Client: The target is a bacterial thiamine-binding protein domain-containing protein.

Its sequence: MSAVLDFSIFPLDKGVSLSAYVARAIRIVKESGLPYVFSPMSTSVEGEWDEVLALVTRCKDELAKDCDRIHVAIRVDWRDGPGGRLSAKVKSVEEKL

The starting antibody Fv: VH: QVQLVQSGAEVKKPGSSVKVSCKASGGRSFVLQTSWVRQAPGQGLEWMGWINLILGKANYAQKFQGRVIITADESSNTAYMELNSLKSEDTAVYYCAKRMYDDDDDDYYIGYDSGLIWGQGTMVTVSS VL: DIVLTQTPLSLPVSLGDQASISCRSSQSFVDELGLLSFHWYLQKPGQSPKLLIYKVSERDSGVPDRFSGSGSGTDFTLKISRVEAEDLGVYFCSQYVRYYRITFGAGTKLELK

Predicted starting complex, target first:
Amino acid sequence: MSAVLDFSIFPLDKGVSLSAYVARAIRIVKESGLPYVFSPMSTSVEGEWDEVLALVTRCKDELAKDCDRIHVAIRVDWRDGPGGRLSAKVKSVEEKL
Amino acid sequence: QVQLVQSGAEVKKPGSSVKVSCKASGGRSFVLQTSWVRQAPGQGLEWMGWINLILGKANYAQKFQGRVIITADESSNTAYMELNSLKSEDTAVYYCAKRMYDDDDDDYYIGYDSGLIWGQGTMVTVSS
Amino acid sequence: DIVLTQTPLSLPVSLGDQASISCRSSQSFVDELGLLSFHWYLQKPGQSPKLLIYKVSERDSGVPDRFSGSGSGTDFTLKISRVEAEDLGVYFCSQYVRYYRITFGAGTKLELK
């Protein structure tokens, strides 16, 4: 079983300079050990359903230490079957272009 | 540079327990993932288990299931491995190890671990 | 379980020799990004293991270019173009299973003739 989760996260109470806060979240993604792709607008991760949600929760909890309002956008594609879908999803779309 | 410093050598009797500590320094969130590996004298490396505080998981090798407990305390930046019901064949050097990530990779849009850094090891001797 | 079979288990050499160590996996693993999480470690006498090569072929920082890793599928090789005294020790291959579980080869002892 695998879930591909794509998310973006940033505080709403910190004005326009957000890169330091986003960097704290991305460090947690790196430290999680889940495979991930960091993109300009979002971050994709793959794992079991509970793992990818726990990761996003930890990212929110990190920012909540000093942020009063946090925006999180999440999309999840879950499939009963083997992992390794981050690169396979991109490759499947490219082959159909 | 992350460094892992383990607690000192221990001599134990069969049937007792040992708890080895592993303190990380020189980094930010370095005990969030910790693996434990042992090496009996003259033998190879044997993975015992792993903890991940970000994912809220711990996994153990089947051989140690029920005897090993791996924990971590984020506030003290210390991981622990407890092995219960010790036997003479548990005499070994016990290592903690942390997954490192390729921070020097310019393509951080695709990332995963770049191997392990290891603590100095803790000799545990189990003798009758 | 994944089994890593290293050959040879003992490799006697003279300084300046070329050395080659093989590691064969019982199953091919590719991570969720299509990359192998296959690494080599060197354990010198009285020391903990140290990372040498990661991701099959990438040298860790400070590792001399006389070390090279290669392989694909189930067959992997570590080569040393000119063995130096500091290269002596036990070499372990390792492979991740399900990103968190690690399997090690039995080790190859590189030693003087």

Consultant: All structures and binding effects here come from computation, not measurement.

Client: Numbering each chain sequentially, with H: for heavy, L: for light and no prefix for the target, what about L to Y at position H:32, L to D at H:55 and D to Y at H:103?

Consultant: Predicted affinity falls sharply. In the parent, H:L55 rests against L34 and E51, H:D103 forms a salt bridge with K30, and H:L32 only grazes the target. The variant has no reliable pose, so I can only suspect that an acid beside E51 is repelled.

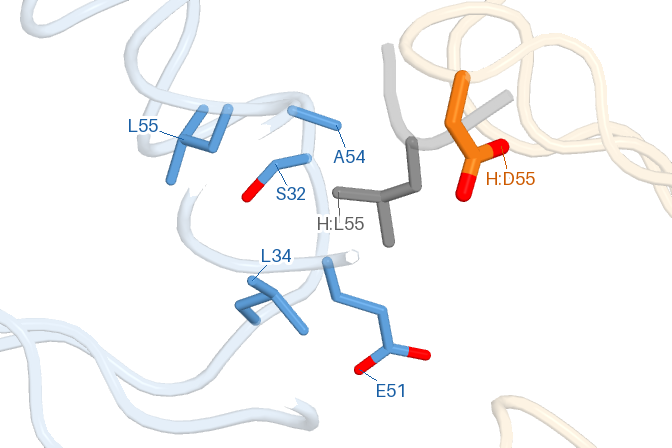
L to D at H:55 near L34 and E51, overlaid on the parent's pose, with the old side chain gray, the new orange and the target blue. Throughout, dashed lines are the polar contacts of just the one model drawn; the text counts only contacts that most of the models share.

Client: K to S at position H:98, with Y to Q at H:108?

Consultant: Predicted affinity hardly moves, and the parent stays. The salt bridge from H:K98 to E31 disappears, and glutamine only brushes F38, where tyrosine packed. Neither contact seems essential.

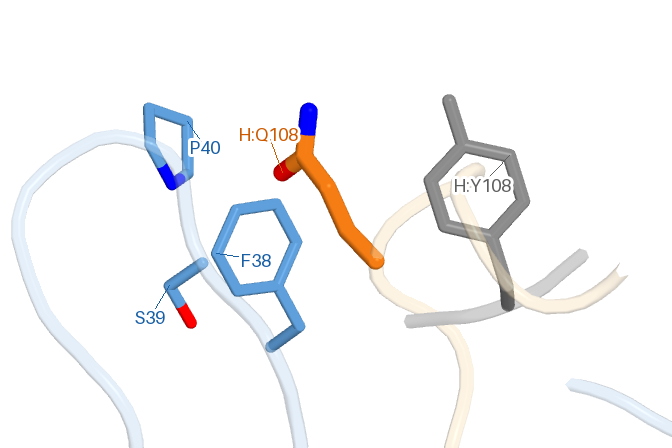
Y to Q at H:108 beside F38, S39 and P40, with the parent overlaid on the new pose.

Client: S to R at position H:29, Y to S at H:101 and Y to N at L:99?

Consultant: This variant is less likely to bind, by the model. H:Y101 lay against K30 and G33, while L:Y99 touched L34 and hydrogen-bonded to E51. Their smaller replacements hold nothing steadily. H:R29 also brings positive charge near K65, where serine made no lasting contact.

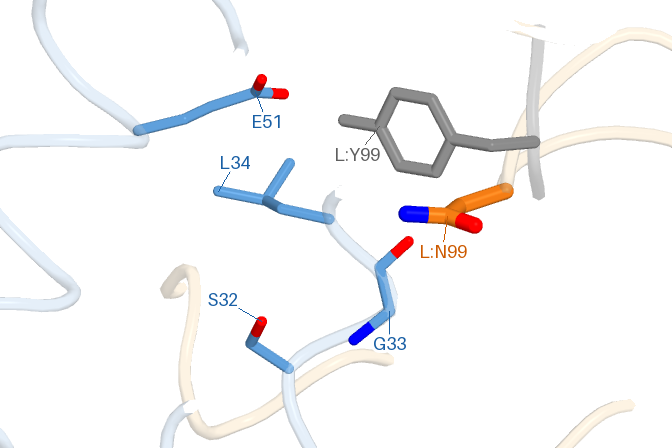
Y to N at L:99, near L34 and E51.

Client: L to I at position H:55, K to R at H:98 and R to F at H:99?

Consultant: The combination is predicted to diminish binding greatly. It alters the packing on L34 and E51, the bridge to E31 and a faint touch on G33. Two swaps are conservative, but without a trustworthy pose I cannot say which of the three does the harm.

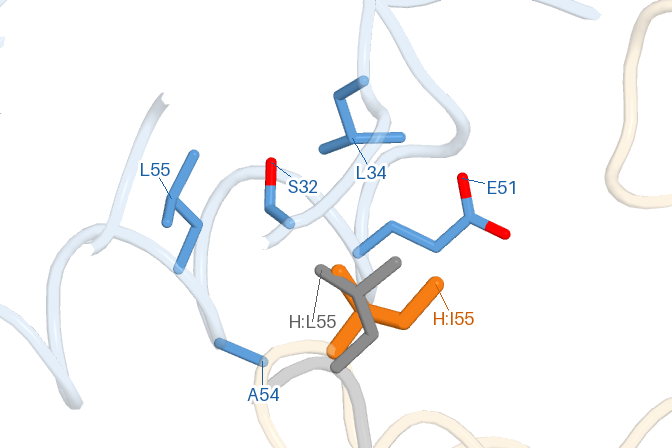
L to I at H:55, near L34, E51 and A54.

Client: R to Q at position H:28, Q to N at H:33 and D to Y at H:103?

Consultant: That comes out behind in the prediction. H:Q28 still touches R27, now without a like charge, and H:N33 keeps the hydrogen bond to the E31 backbone. H:Y103 merely leans on K30, so the lost salt bridge is a plausible cost.

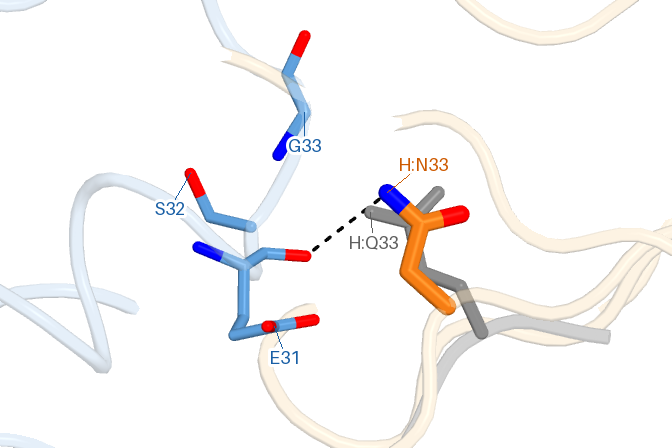
Q to N at H:33, beside E31 and S32.

Client: K to A at position H:57, with R to H at H:99?

Consultant: Predicted affinity falls steeply, and no dependable pose emerges. H:R99 only skimmed G33, whereas H:K57 packed against E51 and paired with its charge. Alanine can do neither, making that swap the likelier cause.

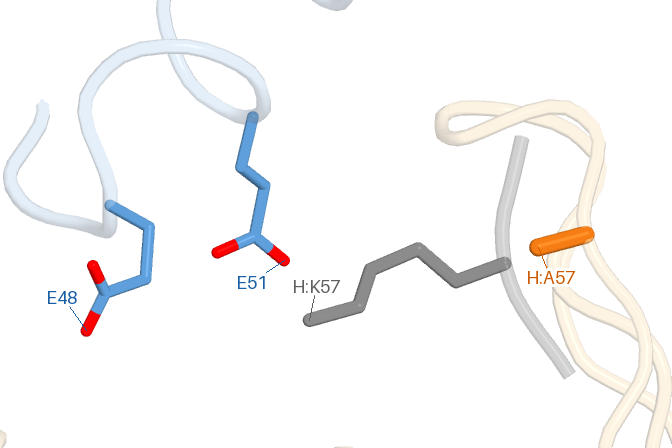
K to A at H:57, facing E48 and E51.

Client: S to Y at position H:29, with E to A at L:32?

Consultant: The pair is predicted to boost binding and becomes the parent. Where serine held nothing, H:Y29 lies against R27 and hydrogen-bonds to E62. L:A32 keeps the glutamate's contacts with P35 and G84, adds E46 and L86, and bonds through its backbone to S87. A small, neutral residue probably lets this loop settle closer, though either swap could drive the gain.

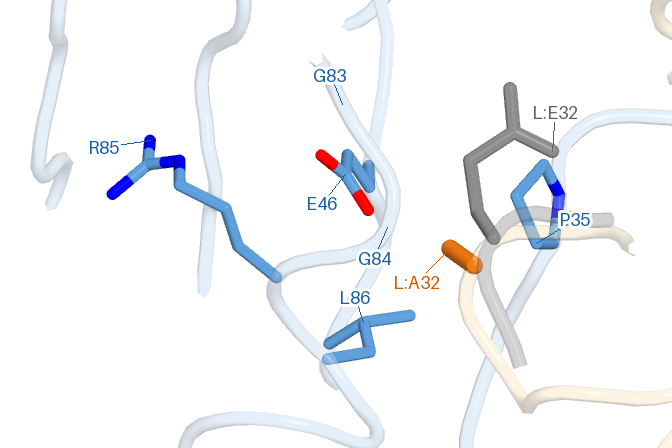
E to A at L:32, among P35, E46, G84 and L86.

Client: L to A at position H:32, Y to D at H:101 and G to Y at H:111?

Consultant: This is far less likely to bind, by the model. H:32 gives up its packing on R58, and H:101 trades contact with K30 for a negative charge near E31, which probably repels it. H:Y111 reaches L34 and P35, where glycine only brushed Y36, but that does not rescue the variant.

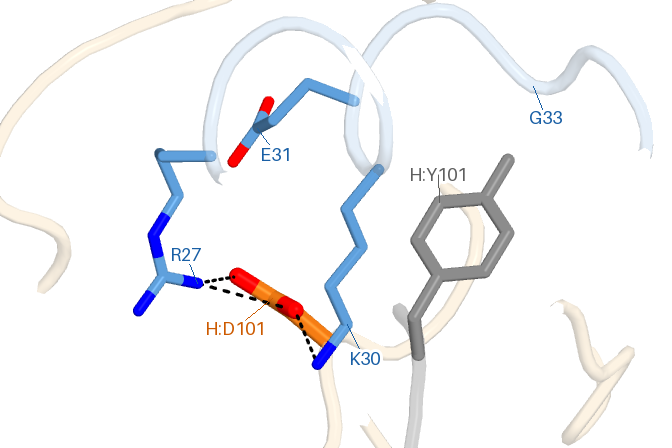
Y to D at H:101, near K30 and E31.

Client: K to S at position H:57, with K to A at H:98?

Consultant: It comes out far behind in the prediction, with no credible pose. In this parent H:K57 pairs with an acidic cluster of E48, D50 and E51, and H:K98 with E31. Since losing H:K98 was tolerated earlier, I suspect H:57 more.

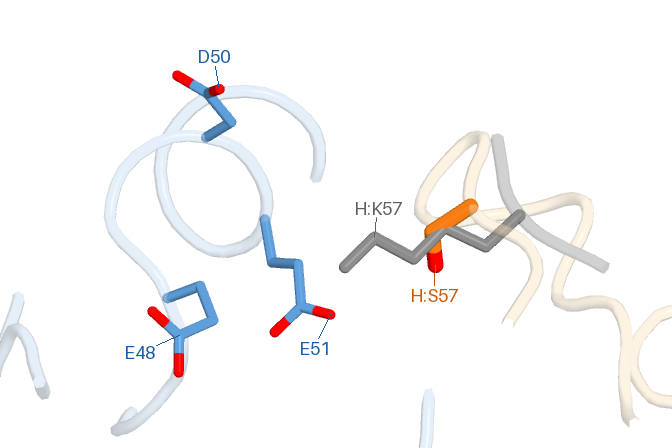
K to S at H:57, facing E48, D50 and E51.

Client: Q to N at position H:33, L to V at H:55 and A to E at L:32?

Consultant: Predicted affinity falls a long way. H:N33 retains its bond to E31, but H:V55 no longer reaches L34, and the restored L:E32 holds none of alanine's contacts. The pose shifts, pulling H:I54 off I28 and E31 and breaking the bond from H:N52 to S32.

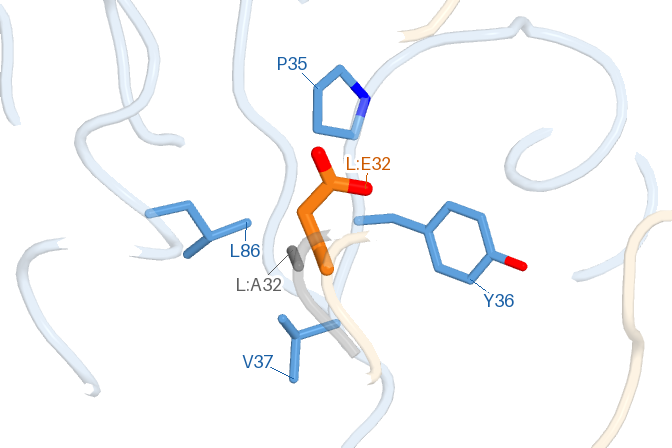
A to E at L:32 near P35 and L86, with the parent overlaid on the new pose.

Client: R to V at position H:28, K to N at H:57 and L to Y at L:33?

Consultant: These swaps are predicted to diminish binding. H:28 has no stable contact either way. L:Y33 keeps P35 and leaves L86 for V37 and Y36, bonding to the latter's backbone. H:N57 offers only a hydrogen bond to E51, probably a poor substitute for salt bridges, and H:Q33 loses its bond to E31.

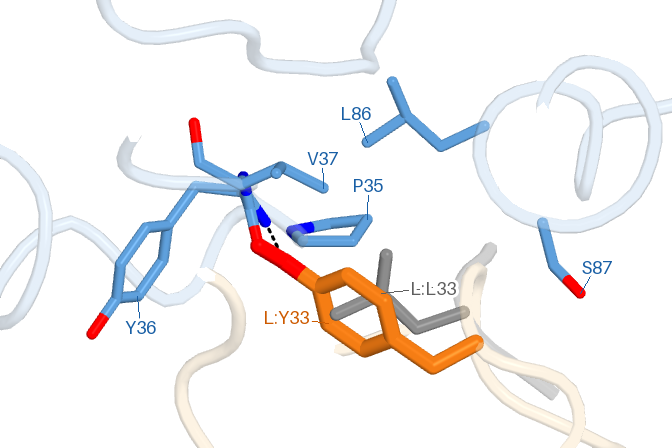
L to Y at L:33, near P35, Y36, V37 and L86.

Client: L to V at position H:55, with Y to H at H:108?

Consultant: The variant comes out behind in the prediction. H:108 is marginal before and after. The shorter H:V55 keeps E51 but exchanges L34 for A54, suggesting that leucine's reach matters.

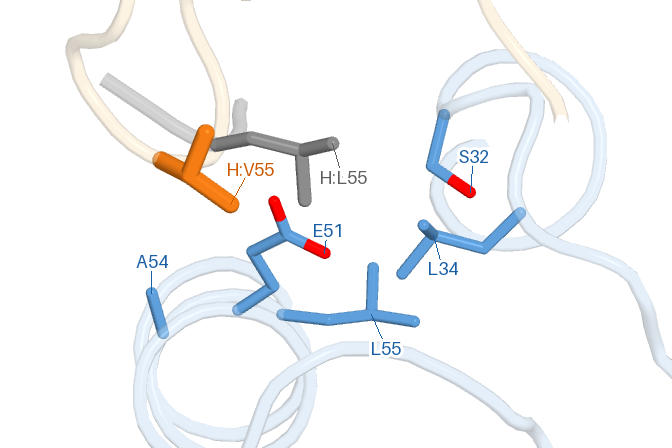
L to V at H:55, near L34, E51 and A54.

Client: L to Y at position H:55, with L to F at L:33?

Consultant: By the model, it is much less likely to bind. H:Y55 also leaves L34 for A54, while L:F33 leaves L86 and spreads over Y36, V37, S44 and V45. The binder shifts, and H:I54 loses I28 and E31. The bulky rings may gain their contacts by displacing more useful ones.

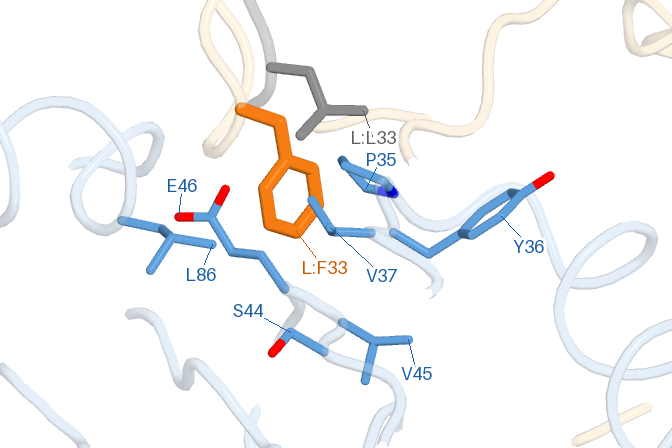
L to F at L:33, among P35, Y36, V37, S44 and V45.

Client: L to F at position H:53, with L to I at L:33?

Consultant: Predicted affinity falls. Either residue at H:53 scarcely meets R58. L:I33 keeps P35, but both it and L:A32 lose L86, so isoleucine's branching may fit this hydrophobic spot less well.

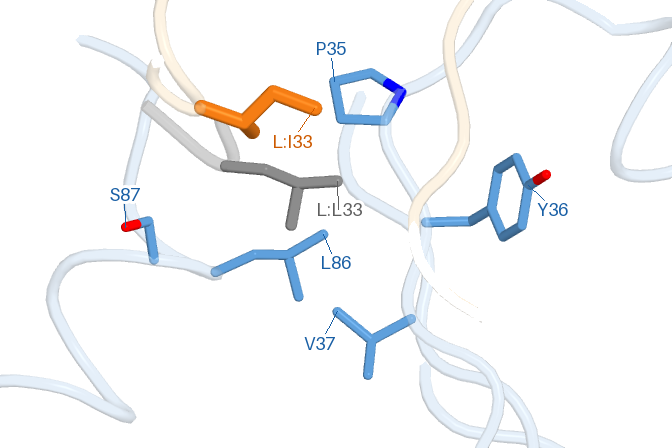
L to I at L:33, near P35 and L86.

Client: K to H at position H:57, with Y to W at H:109?

Consultant: That is predicted to diminish binding severely. H:W109 packs against F38 as tyrosine did. Histidine, shorter than lysine and mostly uncharged, forfeits the salt bridges and hardly reaches E51, which again points to H:57.

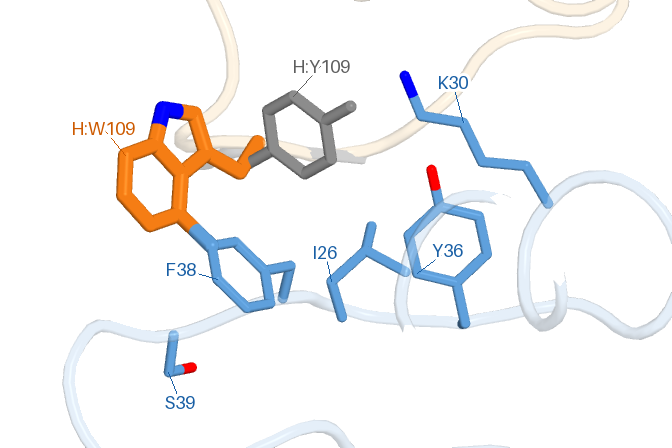
Y to W at H:109, near Y36 and F38.

Client: K to N at position H:57, with I to E at H:110?

Consultant: It is less likely to bind, by the model. H:110 only grazes Y36 in both forms. Asparagine again reduces the charge pairing to a hydrogen bond with E51. The links from H:Q33 to E31 and H:D103 to K30 also go.

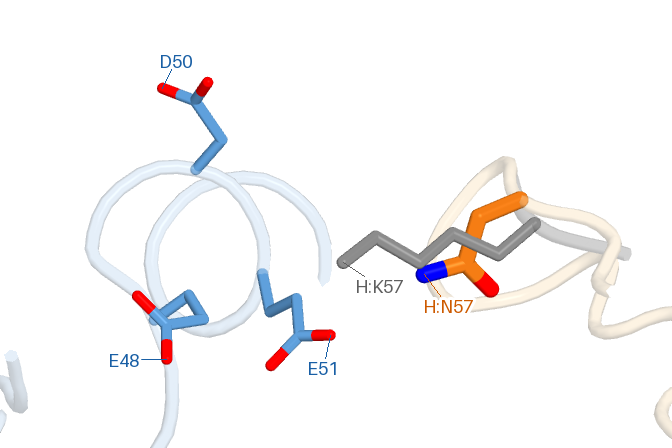
K to N at H:57, facing E48, D50 and E51.

Client: Y to V at position H:101, with Y to R at L:99?

Consultant: Predicted affinity rises, and this becomes the parent. H:V101 still packs against K30, so a ring seems unnecessary there. L:R99 keeps L34 and replaces tyrosine's hydrogen bond to E51 with a salt bridge. More positive charge at this acidic patch is a plausible explanation, though the swaps are not separated.

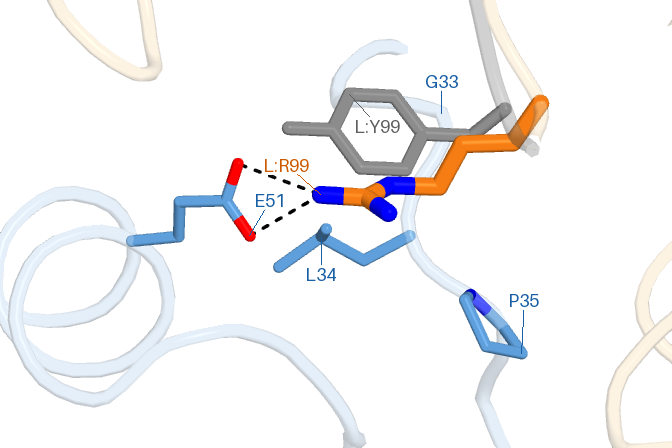
Y to R at L:99, beside L34 and E51.

Client: R to P at position H:28, Y to T at H:108 and I to G at H:110?

Consultant: This variant comes out ahead in the prediction and is carried forward. H:P28 makes no lasting contact, shedding both a bridge to E62 and a like charge near R24. H:T108 and H:G110 form backbone hydrogen bonds with F38 and Y36, which the larger residues only brushed, and H:D107 gains a salt bridge to K30. Smaller side chains may let CDR-H3 lie along the target's strand.

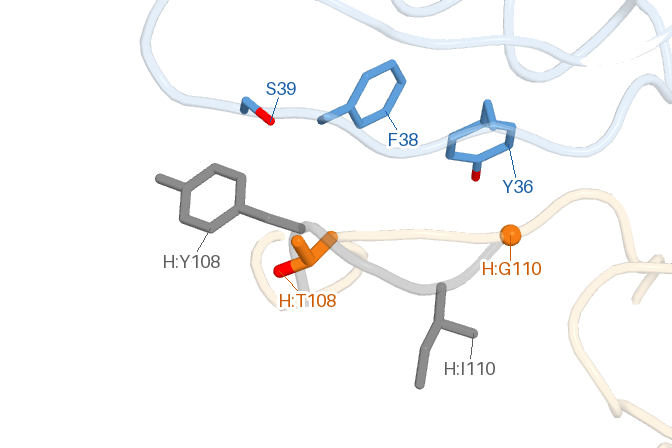
Y to T at H:108 and I to G at H:110, alongside Y36, F38 and S39.

Client: Which design is best overall?

Consultant: That last variant, which comes out far ahead of the start in the prediction, with a confidently modelled interface.

Its sequence: VH: QVQLVQSGAEVKKPGSSVKVSCKASGGPYFVLQTSWVRQAPGQGLEWMGWINLILGKANYAQKFQGRVIITADESSNTAYMELNSLKSEDTAVYYCAKRMVDDDDDDTYGGYDSGLIWGQGTMVTVSS VL: DIVLTQTPLSLPVSLGDQASISCRSSQSFVDALGLLSFHWYLQKPGQSPKLLIYKVSERDSGVPDRFSGSGSGTDFTLKISRVEAEDLGVYFCSQYVRRYRITFGAGTKLELK

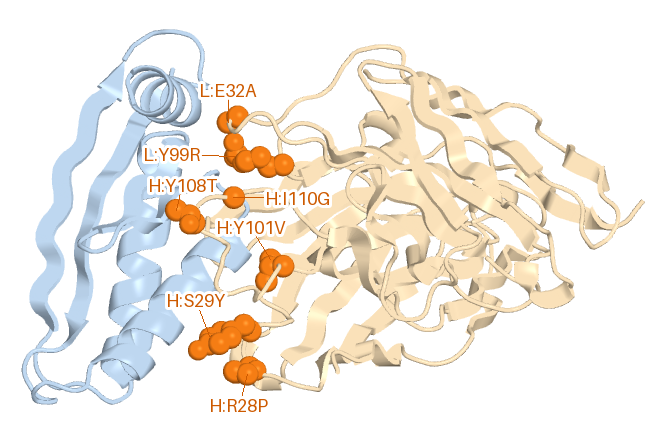
The final complex, with the target pale blue, the binder pale orange and side chains differing from the start as orange spheres.

Client: What does this target want from a binder?

Consultant: The predictions favor long, positive side chains facing E51, namely H:K57 and L:R99. They favor aliphatic packing by H:I54 against the helices bearing I28 and R58, by H:L55 on L34 and by L:L33 on L86. H:Y29 covers R27 and bonds to E62, H:Q33 and H:N52 bond to the backbone of E31 and S32, and the acids H:D103, H:D107 and H:E74 meet R27, K30 and R58, respectively. Small residues seem to suit places where backbone does the bonding: L:A32 by S87, and H:T108 and H:G110 along the strand.

The predictions argue against removing the charge at H:57, replacing leucine at H:55 or L:33, and putting acids at H:101 or L:32. Because every variant combines swaps, each of these preferences remains an inference.